Biochemist: The target is an ACT domain-containing protein from unclassified Archaea: MAKGFSIDKDKIIKILKDSAISAYTDVVCLSVAKNINSIALFKKFVSEIENPNDVIINSLGKTTITMLLHEKLLEKAKNVFSKEIRDINVKTGAIFLKCRKEVNTTPGITAYLSSLFADKNVAIYEMISTYTDYVIVINEKETFRMASYIKKSLGC

The starting minibinder is: SSALSKLLDLIFDVPGDVVLMFKEDDDDFEVFVKIEFDDDDYDEELEKQIFEAAEELEEDLKKQ

Co-folded model of the target and the binder:
Amino acid sequence: MAKGFSIDKDKIIKILKDSAISAYTDVVCLSVAKNINSIALFKKFVSEIENPNDVIINSLGKTTITMLLHEKLLEKAKNVFSKEIRDINVKTGAIFLKCRKEVNTTPGITAYLSSLFADKNVAIYEMISTYTDYVIVINEKETFRMASYIKKSLGC
Amino acid sequence: SSALSKLLDLIFDVPGDVVLMFKEDDDDFEVFVKIEFDDDDYDEELEKQIFEAAEELEEDLKKQ
């Protein structure tokens, strides 16, 4: 352990045990070009949504703004962003893990979680950690099966 | 809300990558921000302002 870069699986499982796990398949992934126009449109879009929780994740990269949206917002988003849209993926699902704070300081958490998806031959479209949360975006058809497998693997 | 407008303005000032997440947990609302500043562009005051705006928004959402 002290001499290598091995994953301490037992420690990681203990830290992840009792994590709250949620799964959603009523979400879509929207990517738009990032420029002065789309930034203004993004601020307007988010500000006009009655429930900001319907825009689950916003990843602001160097060239793109990527949004994971509740599917009910797709038509509004298409109207707002119009020509700035680079991609729409309607076959997505999301798995949320709300974890204990030790996750932030424990090496190997991301690697362990990724290994569970590899075990089932499931591609990860996005994996984002924010404070104590993990959000994992995959094909919608795999989402509930993977959520169940993760729960079983962690003893949740 | 003015907290939301302030937060949105601040996050696009970050020289780096930002993740903004809204999540409803039971009757509670959580606002999380992850900031990855570009190398040598760390801005402690901007980071503080963003986290303060996020907390303010979180409190505003709980009152609704």

Structural biologist: Every structure and binding outcome here comes from computation, and none has been measured.

Biochemist: The first candidate is I11Y, in the binder's first helix, where I11 rests against target L60. Could it weaken the interaction?

Structural biologist: Yes, it likely weakens it greatly, and no reliable complex emerges. Tyrosine may be too bulky or polar beside that leucine. The starting design remains our template.

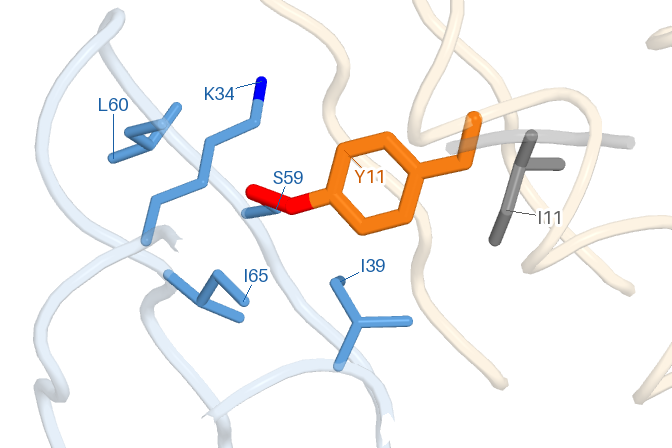
I11Y near target K34, I39, L60 and I65, with the old side chain gray, the new one orange and target residues blue. Dashes in these pictures mark polar contacts in a single prediction; the text counts only contacts that most of the models share.

Biochemist: Do L8M, F22Y and F29Q strengthen the binder's hold? L8 contacts target K43 and V46. F22, in the first strand, touches target P52 and pairs its backbone with I56. F29, in the second, has no steady partner.

Structural biologist: No, predicted binding gets much weaker. The binder finds no convincing placement, and the blame can't be assigned to one substitution.

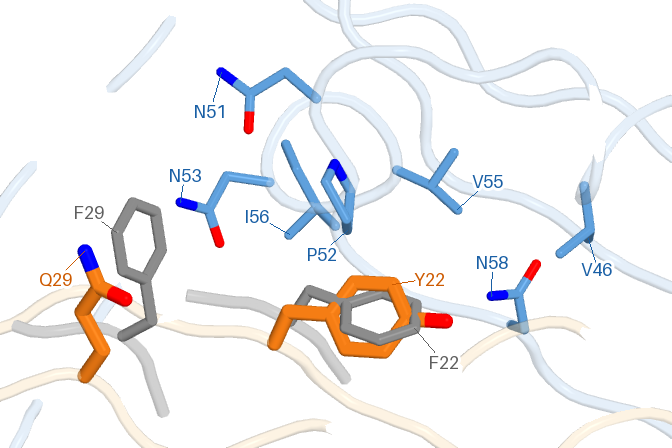
F22Y and F29Q near target P52, N53, I56 and N58.

Biochemist: K23, in the first strand, only grazes target N53, K98 and D133. Is K23R tighter or looser than the template?

Structural biologist: Tighter, by prediction, so it becomes the template. Arginine lies against target F96 and K98 and forms a salt bridge with D133, while binder L20 gains a hydrogen bond to target N58. Arginine's reach and broad, flat tip probably suit an aromatic ring beside an acid.

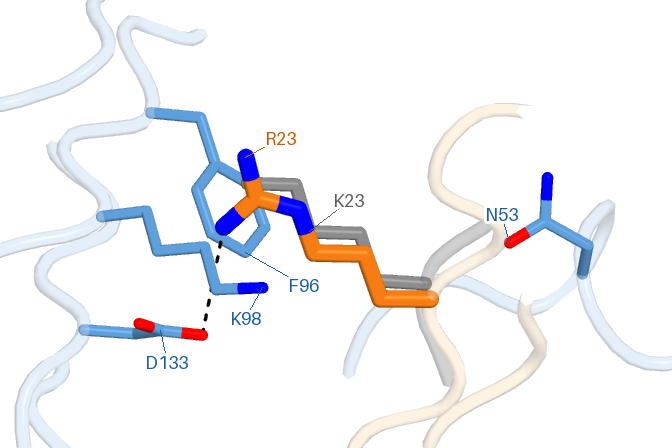
K23R with target N53, F96, K98 and D133.

Biochemist: Do L4K and M21I make it stick better? L4, in the first helix, touches target V46, and M21 touches target I57.

Structural biologist: No, predicted binding stays roughly where it was, and the template stands. Isoleucine preserves the nonpolar contact with I57, while lysine only brushes target V46, S47 and I49.

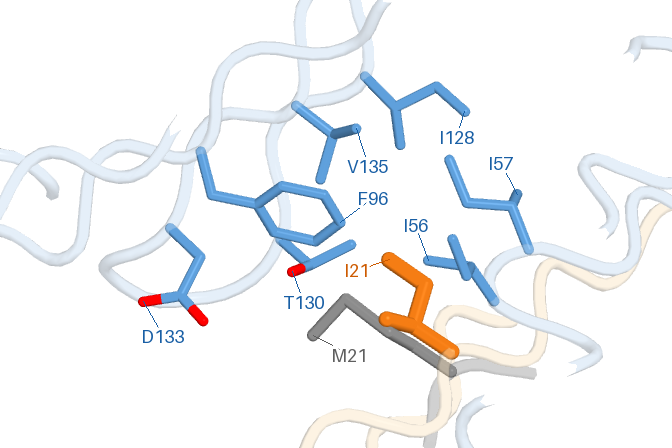
M21I among target I57, F96, I128 and V135.

Biochemist: V31, in the second strand, has no consistent target contact. Could V31I weaken the interaction?

Structural biologist: Yes, it likely does. Isoleucine finds no partner either, and binder L20 loses its added hydrogen bond to target N58. The larger side chain may shift the binder's own packing, but the contacts don't establish that.

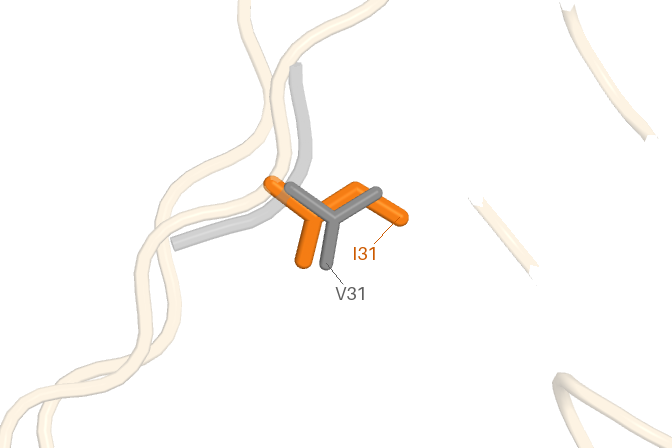
V31I, with no target residue close enough to draw.

Biochemist: In this template, F22 sits against target V46 and P52 and pairs with I56. Does F22T strengthen the hold?

Structural biologist: No, binding is predicted to weaken. Threonine hydrogen-bonds to the backbone of target V55 but gives up the packing and the I56 pairing. It is probably too small to replace the ring.

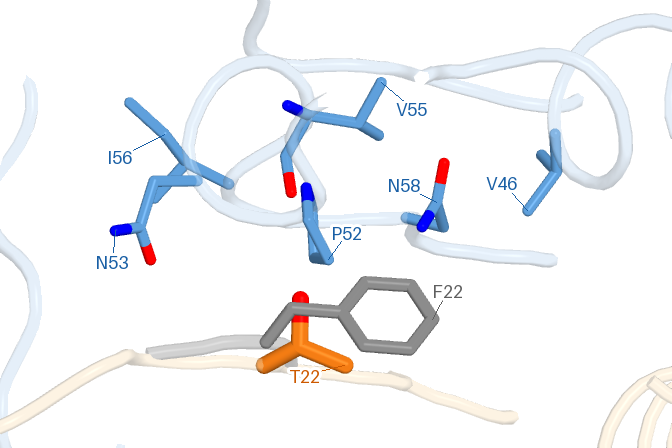
F22T near target V46, P52, V55 and I56.

Biochemist: Is a candidate with I11V, L20A and F22Y tighter or looser? I11 touches target L60, L20 pairs with target N58, and F22 is as before.

Structural biologist: Much looser, the prediction says. Valine still reaches L60 and alanine keeps the backbone pairing, though not the added hydrogen bond. Tyrosine retains only target P52. Shrinking two nonpolar side chains may loosen the fit, but no substitution is isolated.

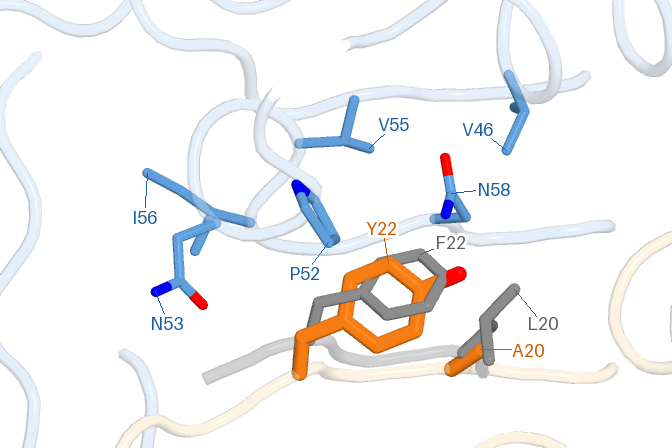
F22Y and L20A near target P52, I56 and N58.

Biochemist: Does L8D, replacing the leucine against target K43 and V46, improve binding?

Structural biologist: No, it should make binding far worse, and no dependable arrangement appears. Despite the nearby lysine, this spot seems to need nonpolar packing, and burying a charge is costly.

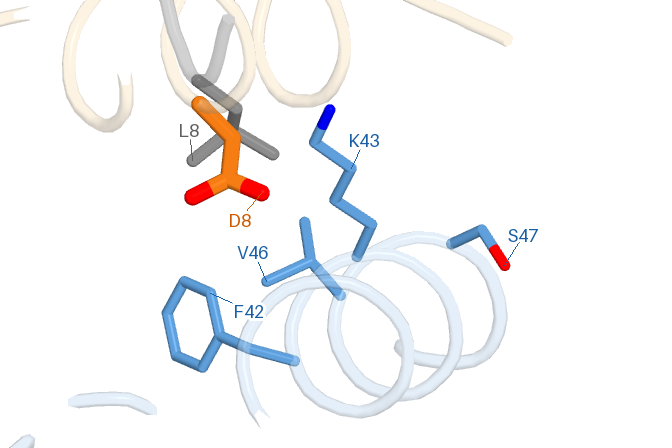
L8D facing target F42, K43, V46 and S47.

Biochemist: L61, in the second helix, just skims target P52. Could L61M weaken the interaction?

Structural biologist: Unlikely; it should stay similar. Flexible methionine settles against P52, but that peripheral contact apparently adds little, so we keep leucine.

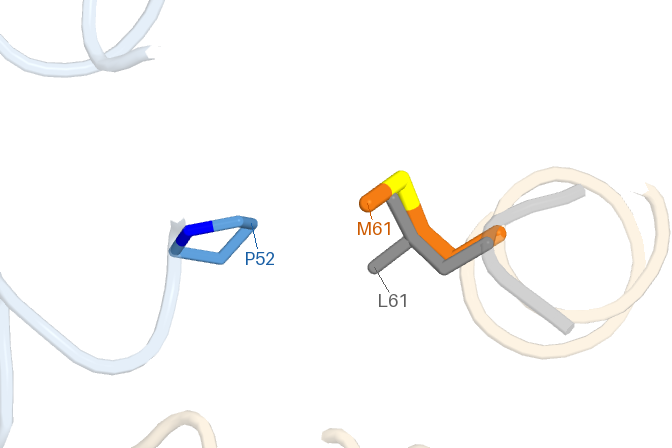
L61M beside target P52.

Biochemist: Do F22H, D25E and F32G strengthen the hold? F22 covers target V46 and P52, D25 forms a salt bridge with target K98, and F32 touches target Y131.

Structural biologist: No, computed binding gets much weaker. Histidine keeps P52 and the backbone pairing but misses V46, glutamate loses the salt bridge, and glycine hardly reaches the target. Glycine may also destabilize the second strand. Any of these could contribute.

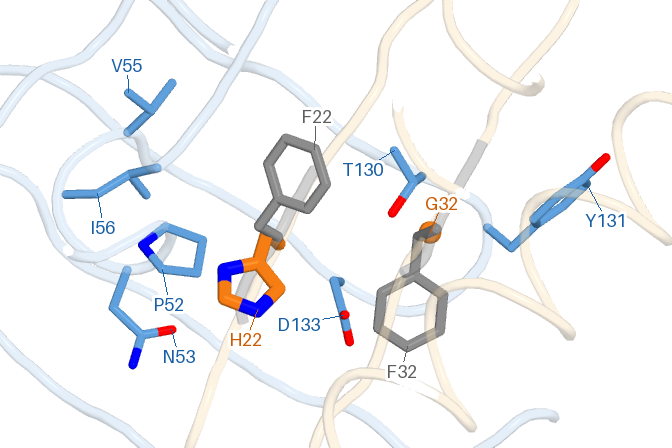
F22H and F32G near target P52, I56, T130 and Y131.

Biochemist: What about L4K alone, replacing the leucine on target V46: tighter or looser?

Structural biologist: Neither; predicted affinity about matches the template, which stays. Lysine leans on target S47 instead, suggesting that this edge position tolerates a long, charged side chain.

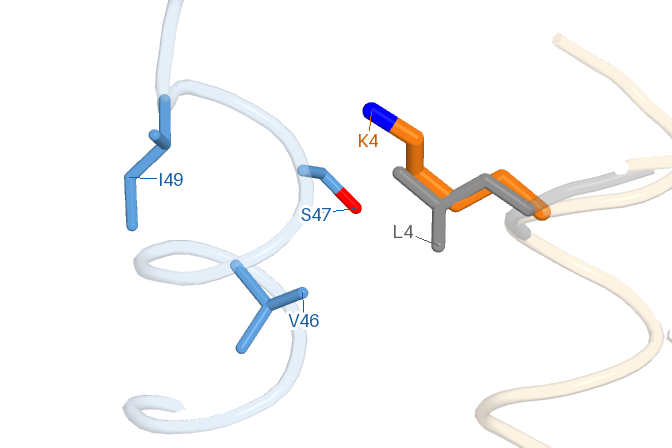
L4K near target V46, S47 and I49.

Biochemist: Do G16A, F22Y and F29M make it stick better? G16 lies loosely by target L60 and K62, F22 is unchanged, and F29 now touches target P52 and N53.

Structural biologist: No, binding is expected to be far worse, with no trustworthy complex. Alanine could restrict the backbone entering the first strand, or losing the F29 ring could matter, but the cause is unresolved.

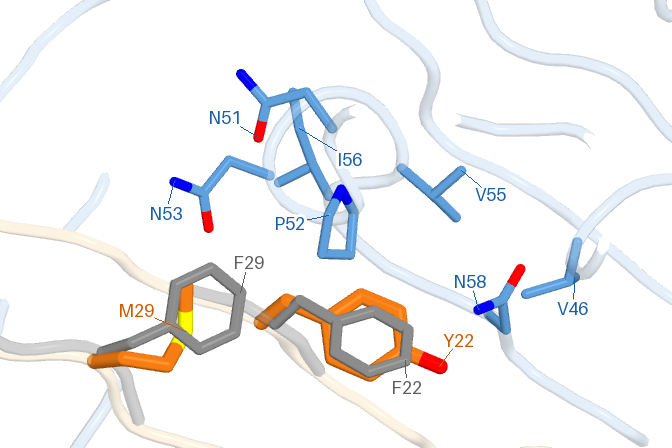
F22Y and F29M near target N51, P52, N53 and I56.

Biochemist: D17, in the first strand, forms a salt bridge with target K62. Could D17E weaken the interaction?

Structural biologist: Unlikely; it should stay similar, and we retain aspartate. Glutamate rests against target G61 and K62 without the bridge, so that particular pairing seems dispensable.

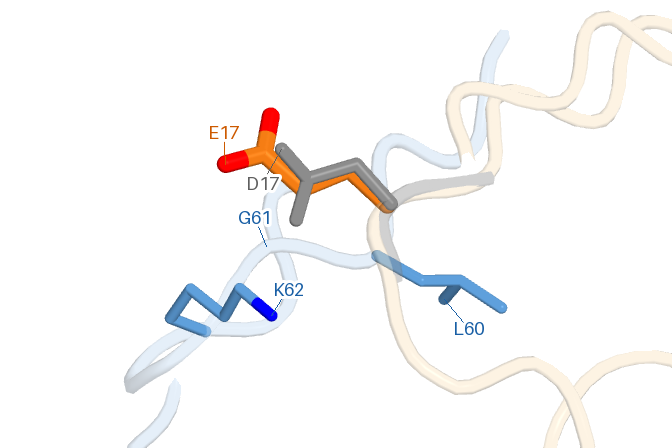
D17E beside target L60, G61 and K62.

Biochemist: Do F12T, L20V and M21I strengthen the hold? F12, in the first helix, contacts target K34, I39, F42, K43, L60 and I65. L20 pairs with target N58, and M21 touches target I57.

Structural biologist: Yes, predicted binding strengthens, and this becomes the template. Threonine keeps I39, F42, K43 and L60, valine preserves the pairing, and isoleucine makes only glancing contacts. Binder L8 gains target F42 and S47, although I11 and V18 stop packing against target L60. Perhaps the smaller residue 12 lets the helix reseat while the beta-branched pair favors a strand. The credit belongs to the combination.

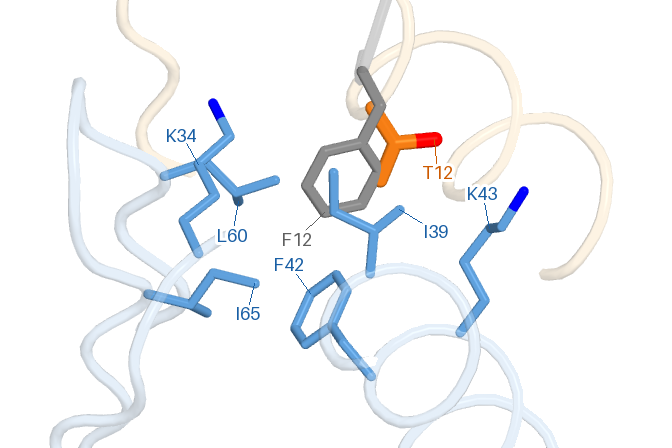
F12T among target K34, I39, F42, K43, L60 and I65.

Biochemist: On that template, is L4K with F22Y tighter or looser? L4 touches target V46, while F22 touches target P52 and pairs with I56.

Structural biologist: Tighter in the prediction, so both carry forward. Lysine hydrogen-bonds to the backbone of target V46 and I49 and lies along V46 and S47. Tyrosine keeps the pairing, packs against target V55, I56 and N58, and hydrogen-bonds to N58. Earlier, L4K was neutral and F22Y appeared only in poor combinations, so their surroundings probably matter. Valine at 20 may leave room for the hydroxyl, though neither substitution is isolated here.

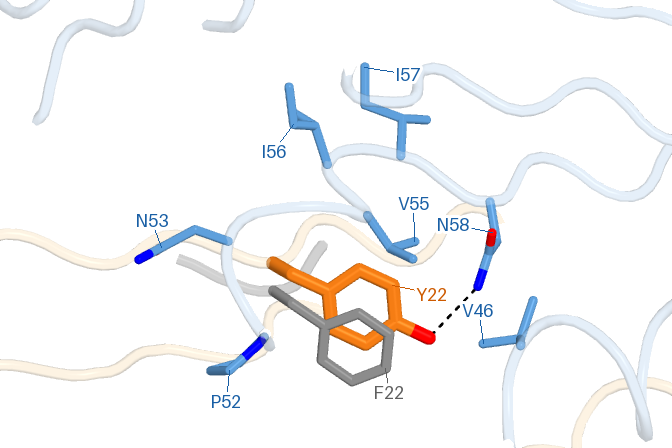
F22Y with target V55, I56 and N58.

Biochemist: Do L8D and G16Y improve binding? L8 now nestles among target F42, K43, V46 and S47, while G16 grazes target K34 and L60.

Structural biologist: No, predicted binding is far worse, and the placement is uncertain. L8D alone did similar damage earlier, so it may suffice here, leaving tyrosine's effect unknown.

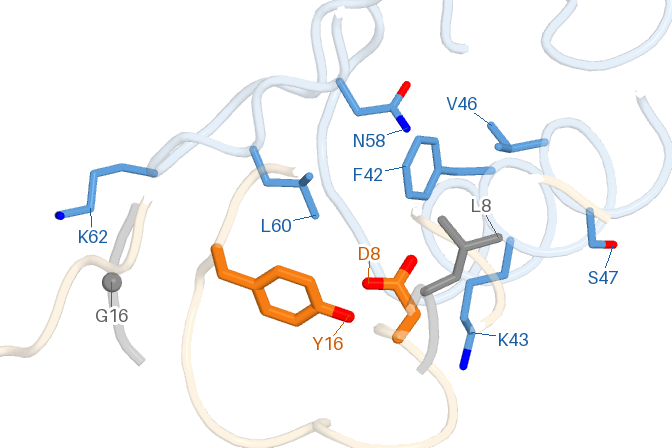
L8D and G16Y laid onto the template's pose, near target F42, V46, L60 and K62.

Biochemist: Could V18L, V20D and Y22M weaken the interaction? The old residues pair with target L60, N58 and I56 respectively, and Y22 also hydrogen-bonds to N58.

Structural biologist: Yes, they likely weaken it severely, leaving no credible complex. Aspartate is a poor strand former and methionine lacks the ring and hydroxyl, so the paired strand may be disrupted in several ways.

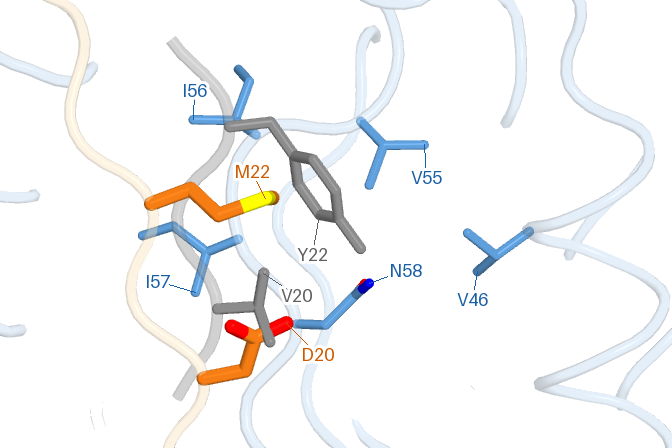
Y22M and V20D laid onto the template's pose, near target V55, I56 and N58.

Biochemist: Do L8N, D38Y and Q64D strengthen the hold? L8 sits against the target helix, loop residue D38 forms a salt bridge with target K62, and terminal Q64 brushes target P52.

Structural biologist: No, modelled binding gets much weaker. Asparagine retains only target V46, tyrosine touches K62 without a bridge, and aspartate has no steady partner. Binder Y22 also loses its hydrogen bond to target N58. A polar residue 8 is a plausible cause, though not a separable one.

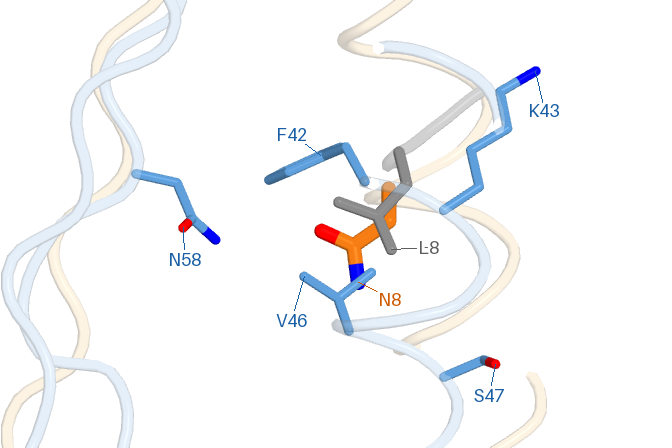
L8N facing target F42, K43, V46 and S47.

Biochemist: Is L8R with I21T and L61F tighter or looser? L8 is as before, I21 touches target F96 and V135, and L61 touches target P52.

Structural biologist: Far looser by prediction, with no well-defined complex. Charge at 8 and polarity at 21 could both spoil nonpolar packing, and the phenylalanine's role is unclear.

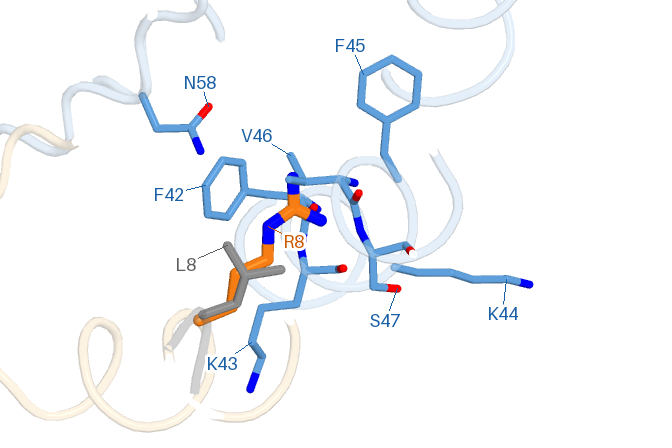
L8R laid onto the template's pose, near target F42, K43, V46 and S47.

Biochemist: Which design comes out best, and what does this target want?

Structural biologist: The best carries L4K, F12T, L20V, M21I, F22Y and K23R, and is predicted to bind far better than the start: SSAKSKLLDLITDVPGDVVVIYREDDDDFEVFVKIEFDDDDYDEELEKQIFEAAEELEEDLKKQ

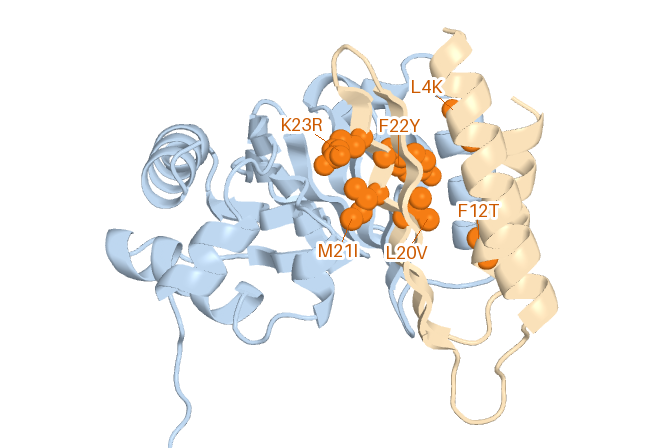
The final complex, with the target pale blue, the binder pale orange and the changed side chains as orange spheres.

The predictions favor a binder strand whose positions 18, 20 and 22 pair with target L60, N58 and I56. Nonpolar, beta-branched residues suit 18 through 21, and an aromatic ring suits 22, with tyrosine reaching target N58 in the final setting. Arginine at 23, against target F96 and D133, is the one gain traceable to a single substitution.

Alongside, they favor a binder helix with leucine at 8 against target F42, K43 and V46, and an acid at 9 meeting K43. Compact threonine at 12 and lysine at 4 work in combination. They disfavor polar or charged residues at 8, tyrosine at 11, threonine at 22 and isoleucine at 31, while conservative swaps at 17 and 61 make little difference.